# A nanobody against an Asticcacaulis DUF559 protein

The target is a DUF559 domain-containing protein from an unclassified Asticcacaulis.

Target sequence: MSLPERLLWARLKHRDKGLPVFKRQYPFAPYVFDFYCAKLKLIIEIDGWSHNVGDQPEKDEFRDAFLLERGFEIMRISAQDILSDPDDIADGIYRYTAERVRQRH

Starting nanobody, numbered sequentially along the chain: DVQLVESGGGVVQPGGSLRLSCVASGYTSGINIYGWYRQAPGKEREKVAHIYFFGLAKYADSAKGRFTISRDESKNTVYLQMNSLRPEDTAAYYCRADLGLGGRDYWGQGTLVTVSS

Modelled complex:
């Protein structure tokens, strides 16, 4: 696991605040998600160091369309933002997921 | 496609304030990040701030403590509140929307901010 992945996972694996369960390196052939919450069908992907527009393998519009069609939600987070303040990122995820869980009731 | 229209630019004295707005239309439900960028004459475009769809905001060092990015989801609008403006903040300000994995990014046409006495 890369450093950003380790920093975020250390936060996400703690569930004492009612945070929904996340799994890391979740296989969904042919894909592998960095983090996945089954309760919310929420994929979390860490974006690389580059802030270059465009050159991500390749935008994979097929992947996004395939996943959205099946009800997944995708959250992309900059690796640099995680490295700068992983606690802030984790708090943002917590607030978002807590609200999503509340809305499903 | 996403369309972005900025407004709120103008001329202001040093120490003054402006609020920029960016109204998004089209396929806005897929937007992962909104951002504000600026470009002064003769300089490269630089990020000022960005905000994730889940509400988390990040700032460039030059903006910290003076500028605030926010959004109103009901209006599909992103704001940049600029306080304590300085002459070096003079630039064209652009709104950006990023659609996440495999997605495109979109840019507005910009709004001009001039800070002068």

All structures and binding outcomes here are computed predictions, and experiments might show otherwise.

## Trial 1: D98E and D105S

Neither of these aspartates in the binder's CDR3 loop touches the target steadily. Together, the substitutions make for a better predicted binder. E98 only grazes target R76 and S105 makes no steady contact, but binder L101 gains packing against target F33 and R63 and a backbone hydrogen bond to D64. The benefit may be indirect, through the loop's conformation. Both substitutions enter the working design.

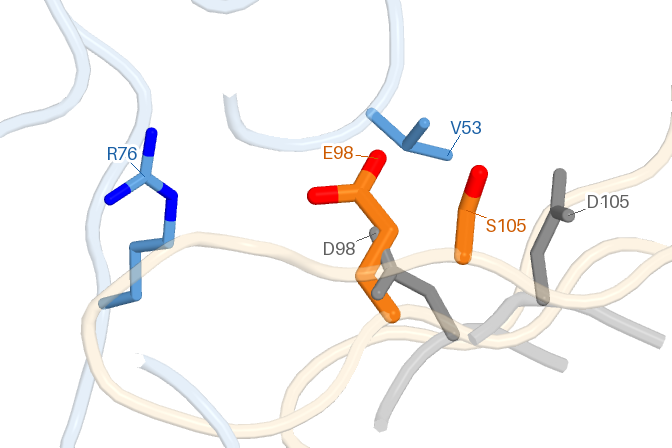
D98E and D105S with target V53 and R76, showing old side chains in gray, new ones in orange and target residues in blue. Only one of the repeated predictions is pictured each time, with dashes for its possible hydrogen bonds; the text counts only contacts that most of the models share.

## Trial 2: L101Y and G102I

Binder L101 nestles among target F33, E45, R63, L67 and I74, while G102 brushes target D60, R63 and R76. With both substitutions in place, predicted binding is weaker than for the working design. The nanobody shifts, and both new residues make only glancing contacts. The added bulk probably fits poorly here.

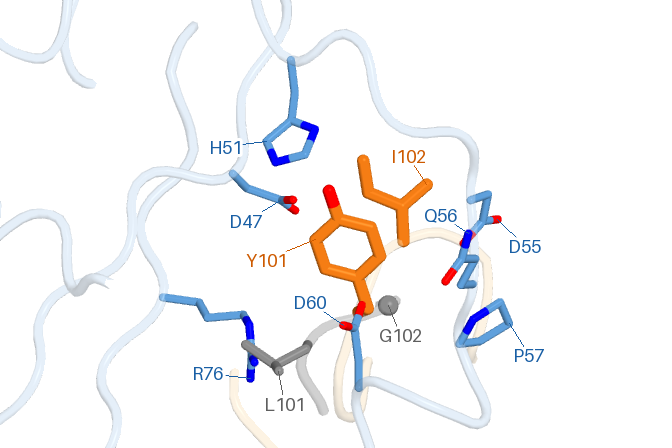
L101Y and G102I with target P57, D60 and R76, the old binder overlaid on the new pose.

## Trial 3: F54W and L101I

F54, in CDR2, rests against target M75, G92 and Y96, while L101 occupies the target patch around F33 and I74. The variant is modelled to bind far less tightly than the working design. In a shifted pose, W54 trades target G92 for I77, and I101 moves to target D64 and L68, losing leucine's backbone hydrogen bonds. Either change in shape could be responsible.

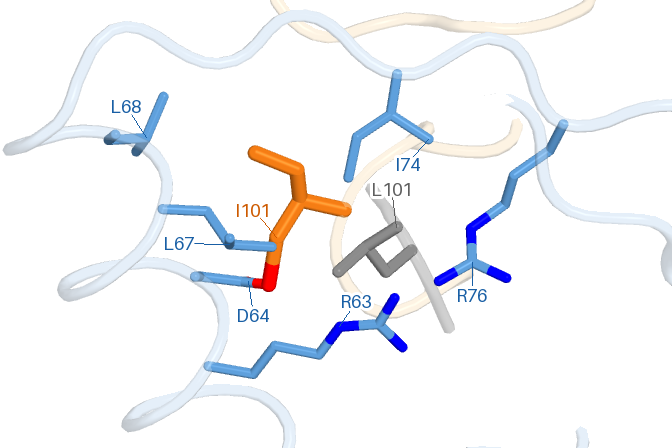
L101I with target D64, L68 and I74, the old binder overlaid on the new pose.

## Trial 4: K58H and G102K

Binder K58 lies against target D81 and forms a salt bridge with D88; G102 skims target R76. Our model suggests that these substitutions greatly hinder recognition. H58 loses the salt bridge, and K102, despite a backbone hydrogen bond to target D64, brings positive charge beside target R76. Both electrostatic changes plausibly contribute.

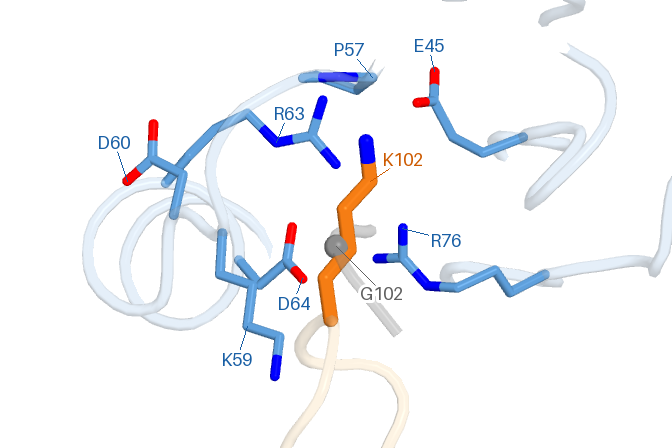
G102K with target D60, R63, D64 and R76.

## Trial 5: N32E and H50R

N32, in CDR1, hydrogen-bonds to the backbone of target R76, and H50, in CDR2, to target D81. One would expect this variant to bind far more weakly than the working design. Both new residues form salt bridges with the same partners, but the bond to the R76 backbone disappears and the pose shifts. Charge pairing apparently cannot offset the altered geometry.

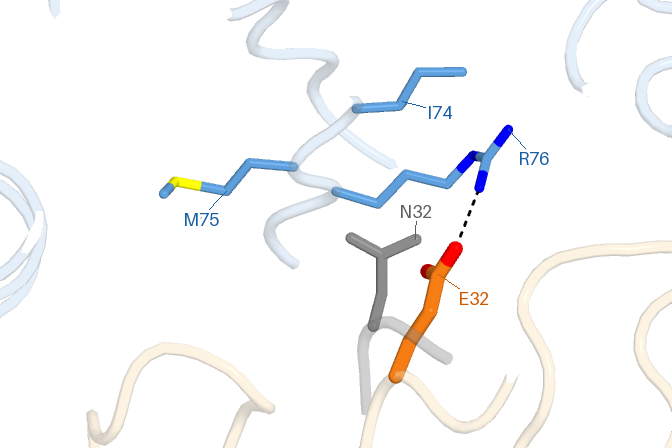
N32E with target I74, M75 and R76.

## Trial 6: L56V and L101I

Binder L56 sits against target D88 and I89, and L101 in the target's F33 and I74 patch. The pair makes for an essentially unchanged predicted binder, and the working design stays as it is. V56 keeps both partners, while I101 contacts target D64 and I74. Isoleucine seems tolerable here, which casts suspicion on F54W in trial 3 without isolating it.

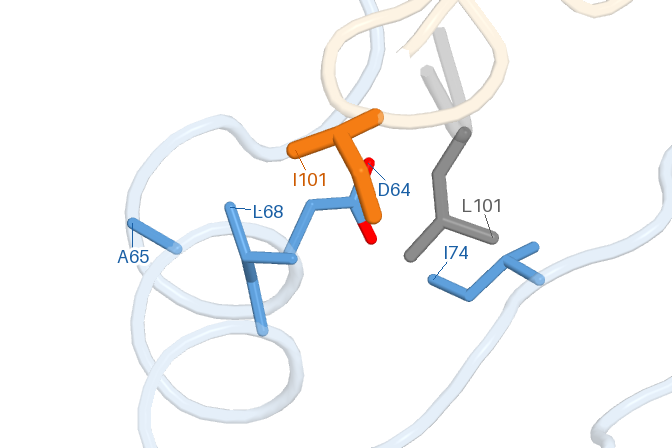
L101I with target D64 and I74, the old binder overlaid on the new pose.

## Trial 7: Y27R and I33R

In CDR1, Y27 leans on target L68 and I33 grazes target R76. With both arginines in place, predicted binding is about the same as for the working design. R27 has no steady contact, whereas R33 forms a salt bridge with target D81. Loss and gain may cancel, and neither substitution is kept.

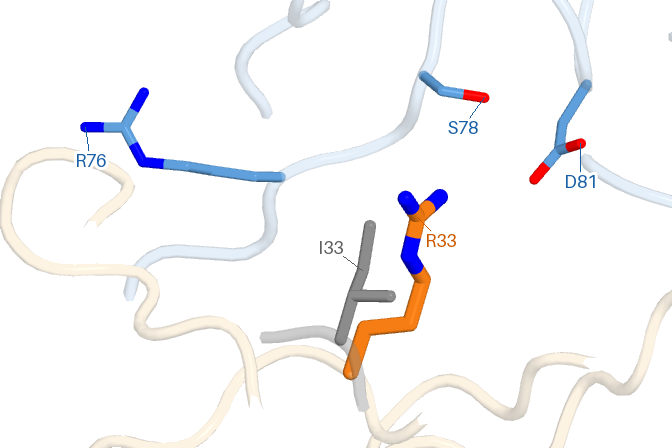
I33R with target R76, S78 and D81.

## Trial 8: Y27F and Y52I

Binder Y27 contacts target L68. Y52, in CDR2, packs against target I77 and D81 and hydrogen-bonds to D81 and the S78 backbone. The variant complex is predicted to be far less tight than the working design's. No reliable pose emerges, so its contacts are unknown. Losing the ring and hydroxyl of Y52 is the likelier cause, though Y27F may contribute.

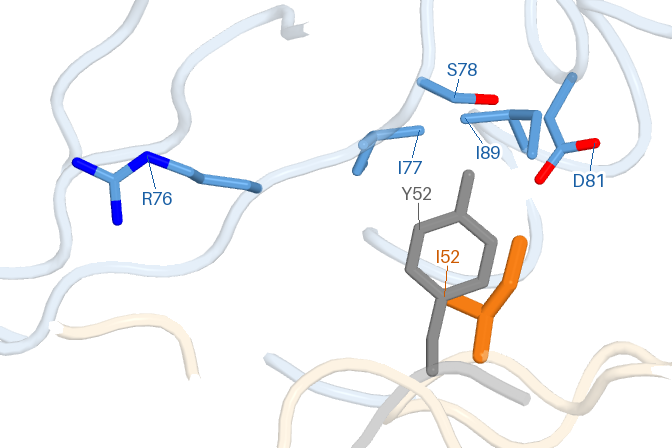
Y52I with target I77, S78 and D81.

## Trial 9: I33V and G100V

Binder I33 lightly touches target R76, and G100 skims target D64, I74 and R76. Our model suggests that the two valines enhance recognition. V33 has no steady contact, but in a shifted pose V100 packs against target L68 and its backbone hydrogen-bonds to R76. Binder L101 moves to target D64 and A65, and binder F53 gains target E73. New nonpolar contact with the target helix may explain the gain, although neither valine is tested alone. Both join the working design.

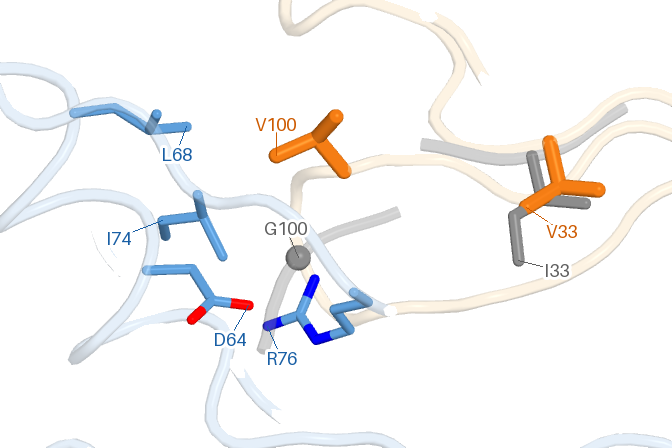
G100V and I33V with target D64, L68, I74 and R76.

## Trial 10: Y52T and G103N

Binder Y52 engages target I77, S78 and D81, while G103 brushes target D64 and R76. One would expect this variant to bind much more weakly than the new working design. N103 settles against target R76, but T52 holds none of the tyrosine's contacts. Threonine's hydroxyl probably cannot reach the same partners.

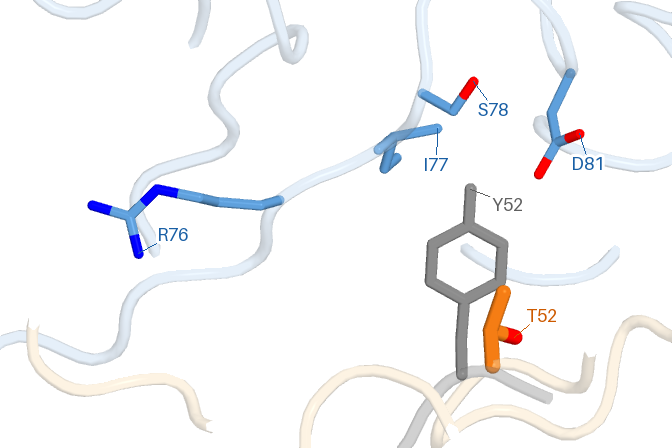
Y52T with target I77, S78 and D81.

## Trial 11: L56I and R96P

Binder L56 contacts target D88 and I89, and binder R96 only just reaches target N52. The substitutions make for a comparable predicted binder and are not adopted. I56 keeps target D88 and exchanges I89 for G92, while P96 has no steady contact. As with valine, position 56 appears to accept another aliphatic shape.

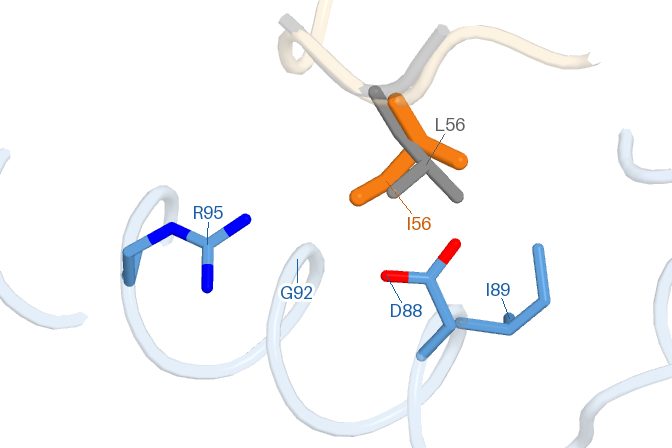
L56I with target D88, I89 and G92.

## Trial 12: H50K and F53L

Binder H50 hydrogen-bonds to target D81, and F53 lies across target E73, M75 and Y96. With these substitutions in place, computed binding is weaker than for the working design. K50 forms a salt bridge with target D81, but L53 merely grazes target E73 and Y96. Lost aromatic packing may outweigh the new charge pair.

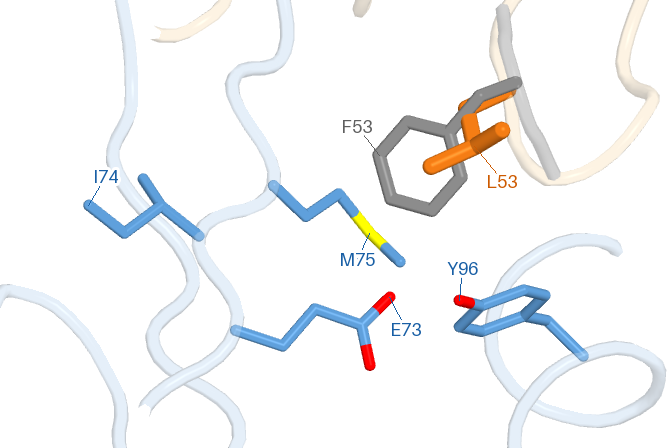
F53L with target E73, M75 and Y96.

## Trial 13: F53L and L101R

Binder F53 covers target E73, M75 and Y96, while L101 rests on target D64 and A65. The modelled complex holds together less tightly than the working design's. The nanobody shifts, leaving L53 on target Y96 and R101 on target L68, and binder K58 loses its salt bridge to target D88. A second setback with F53L suggests that the ring matters, though neither trial isolates it.

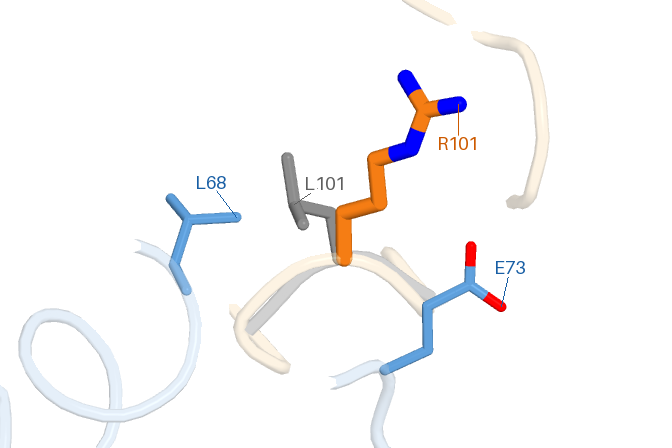
L101R with target L68 and E73, the old binder overlaid on the new pose.

## Trial 14: F54L and R96W

Binder F54 fits against target M75, I77, G92 and Y96, while binder R96 grazes target N52. Our model suggests that the pair hinders recognition. L54 loses target I77, binder L56 loses target D88, and W96 makes no steady contact. Leucine may fill this hydrophobic site less completely than phenylalanine.

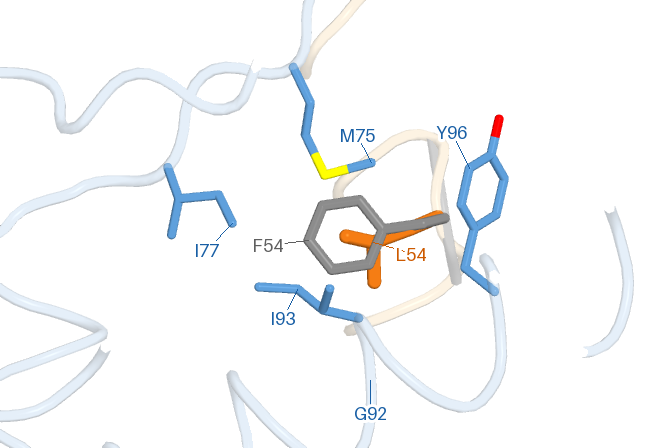
F54L with target M75, I77, G92 and Y96.

## Trial 15: K58I and L101I

Binder K58 contacts target D81 and pairs with D88, while L101 meets target D64 and A65. One would expect the variant to bind about as tightly as the working design, which is retained. I58 loses the salt bridge, while I101 extends its packing to target E61 and L68. Either that packing compensates, or the bridge contributes little.

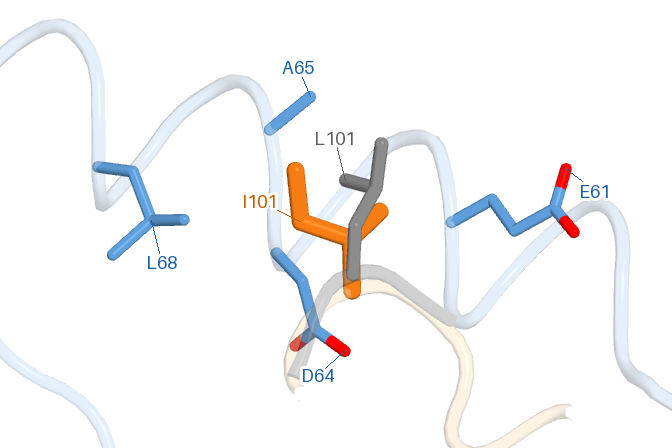
L101I with target E61, D64, A65 and L68.

## Trial 16: S29I and Y52N

Binder S29 brushes target L68, and Y52 holds target I77, S78 and D81. These substitutions make for a far worse predicted binder. The pose is too uncertain to assign contacts, but the result fits the other replacements of Y52: a small polar side chain seems unable to stand in for tyrosine.

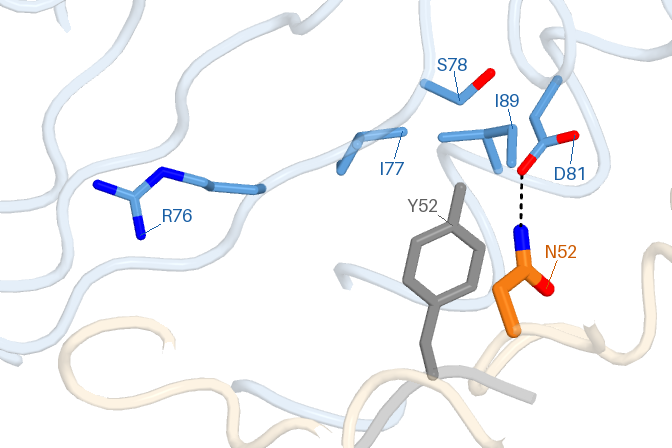
Y52N with target I77, S78 and D81.

## Trial 17: N32K and R96K

Binder N32 packs against target R76 and hydrogen-bonds to its backbone, while binder R96 skims target N52. With both lysines in place, predicted binding is far weaker than for the working design. K32 instead forms a salt bridge with target E73, and K96 has no steady contact. The pose shifts, and binder F54 loses target M75 and Y96. As with N32E, a charge pair seems a poor exchange for the backbone bond.

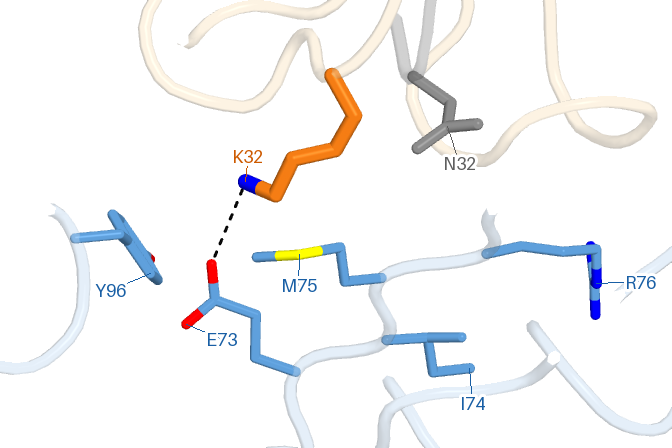
N32K with target E73, M75 and R76.

## The final design

The best design is that of trial 9, carrying I33V, D98E, G100V and D105S. It is predicted to bind far better than the starting nanobody, with a confidently modelled interface.

Final sequence: DVQLVESGGGVVQPGGSLRLSCVASGYTSGINVYGWYRQAPGKEREKVAHIYFFGLAKYADSAKGRFTISRDESKNTVYLQMNSLRPEDTAAYYCRAELVLGGRSYWGQGTLVTVSS

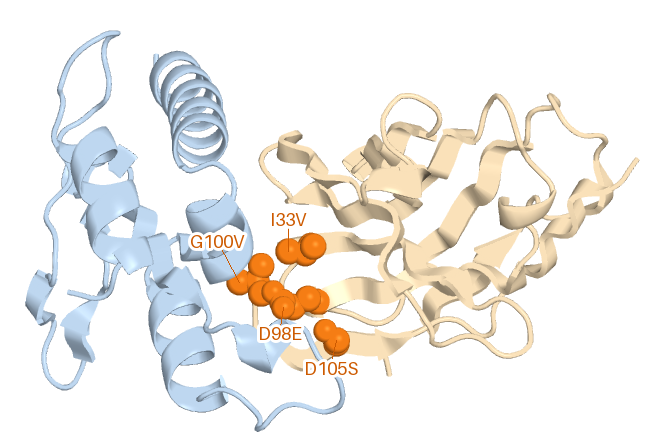
The whole final complex, with the target pale blue, the binder pale orange and side chains that differ from the start as orange spheres.

## What this target wants from a binder

The predictions favor an aromatic CDR2: tyrosine at 52 to combine packing with hydrogen bonds around target I77, S78 and D81, and phenylalanines at 53 and 54 to cover target M75 and Y96. They also favor keeping binder N32 on the target's R76 backbone and binder H50 beside target D81.

In CDR3, they favor aliphatic side chains against the target helix at D64, A65 and L68, with valine at 100 and leucine or isoleucine at 101. Binder E98 and S105 are favored as a pair, though direct contacts do not explain why, and E98 ends up near the like-charged target D47. Binder position 56 accepts leucine, valine or isoleucine, and the salt bridge at 58 is dispensable in at least one setting.

Because the substitutions come in pairs, these preferences remain inferences. The predictions argue against shrinking the CDR2 aromatics, enlarging F54, replacing G102 with a bulky or positive residue, and trading the hydrogen bonds at 32 and 50 for salt bridges.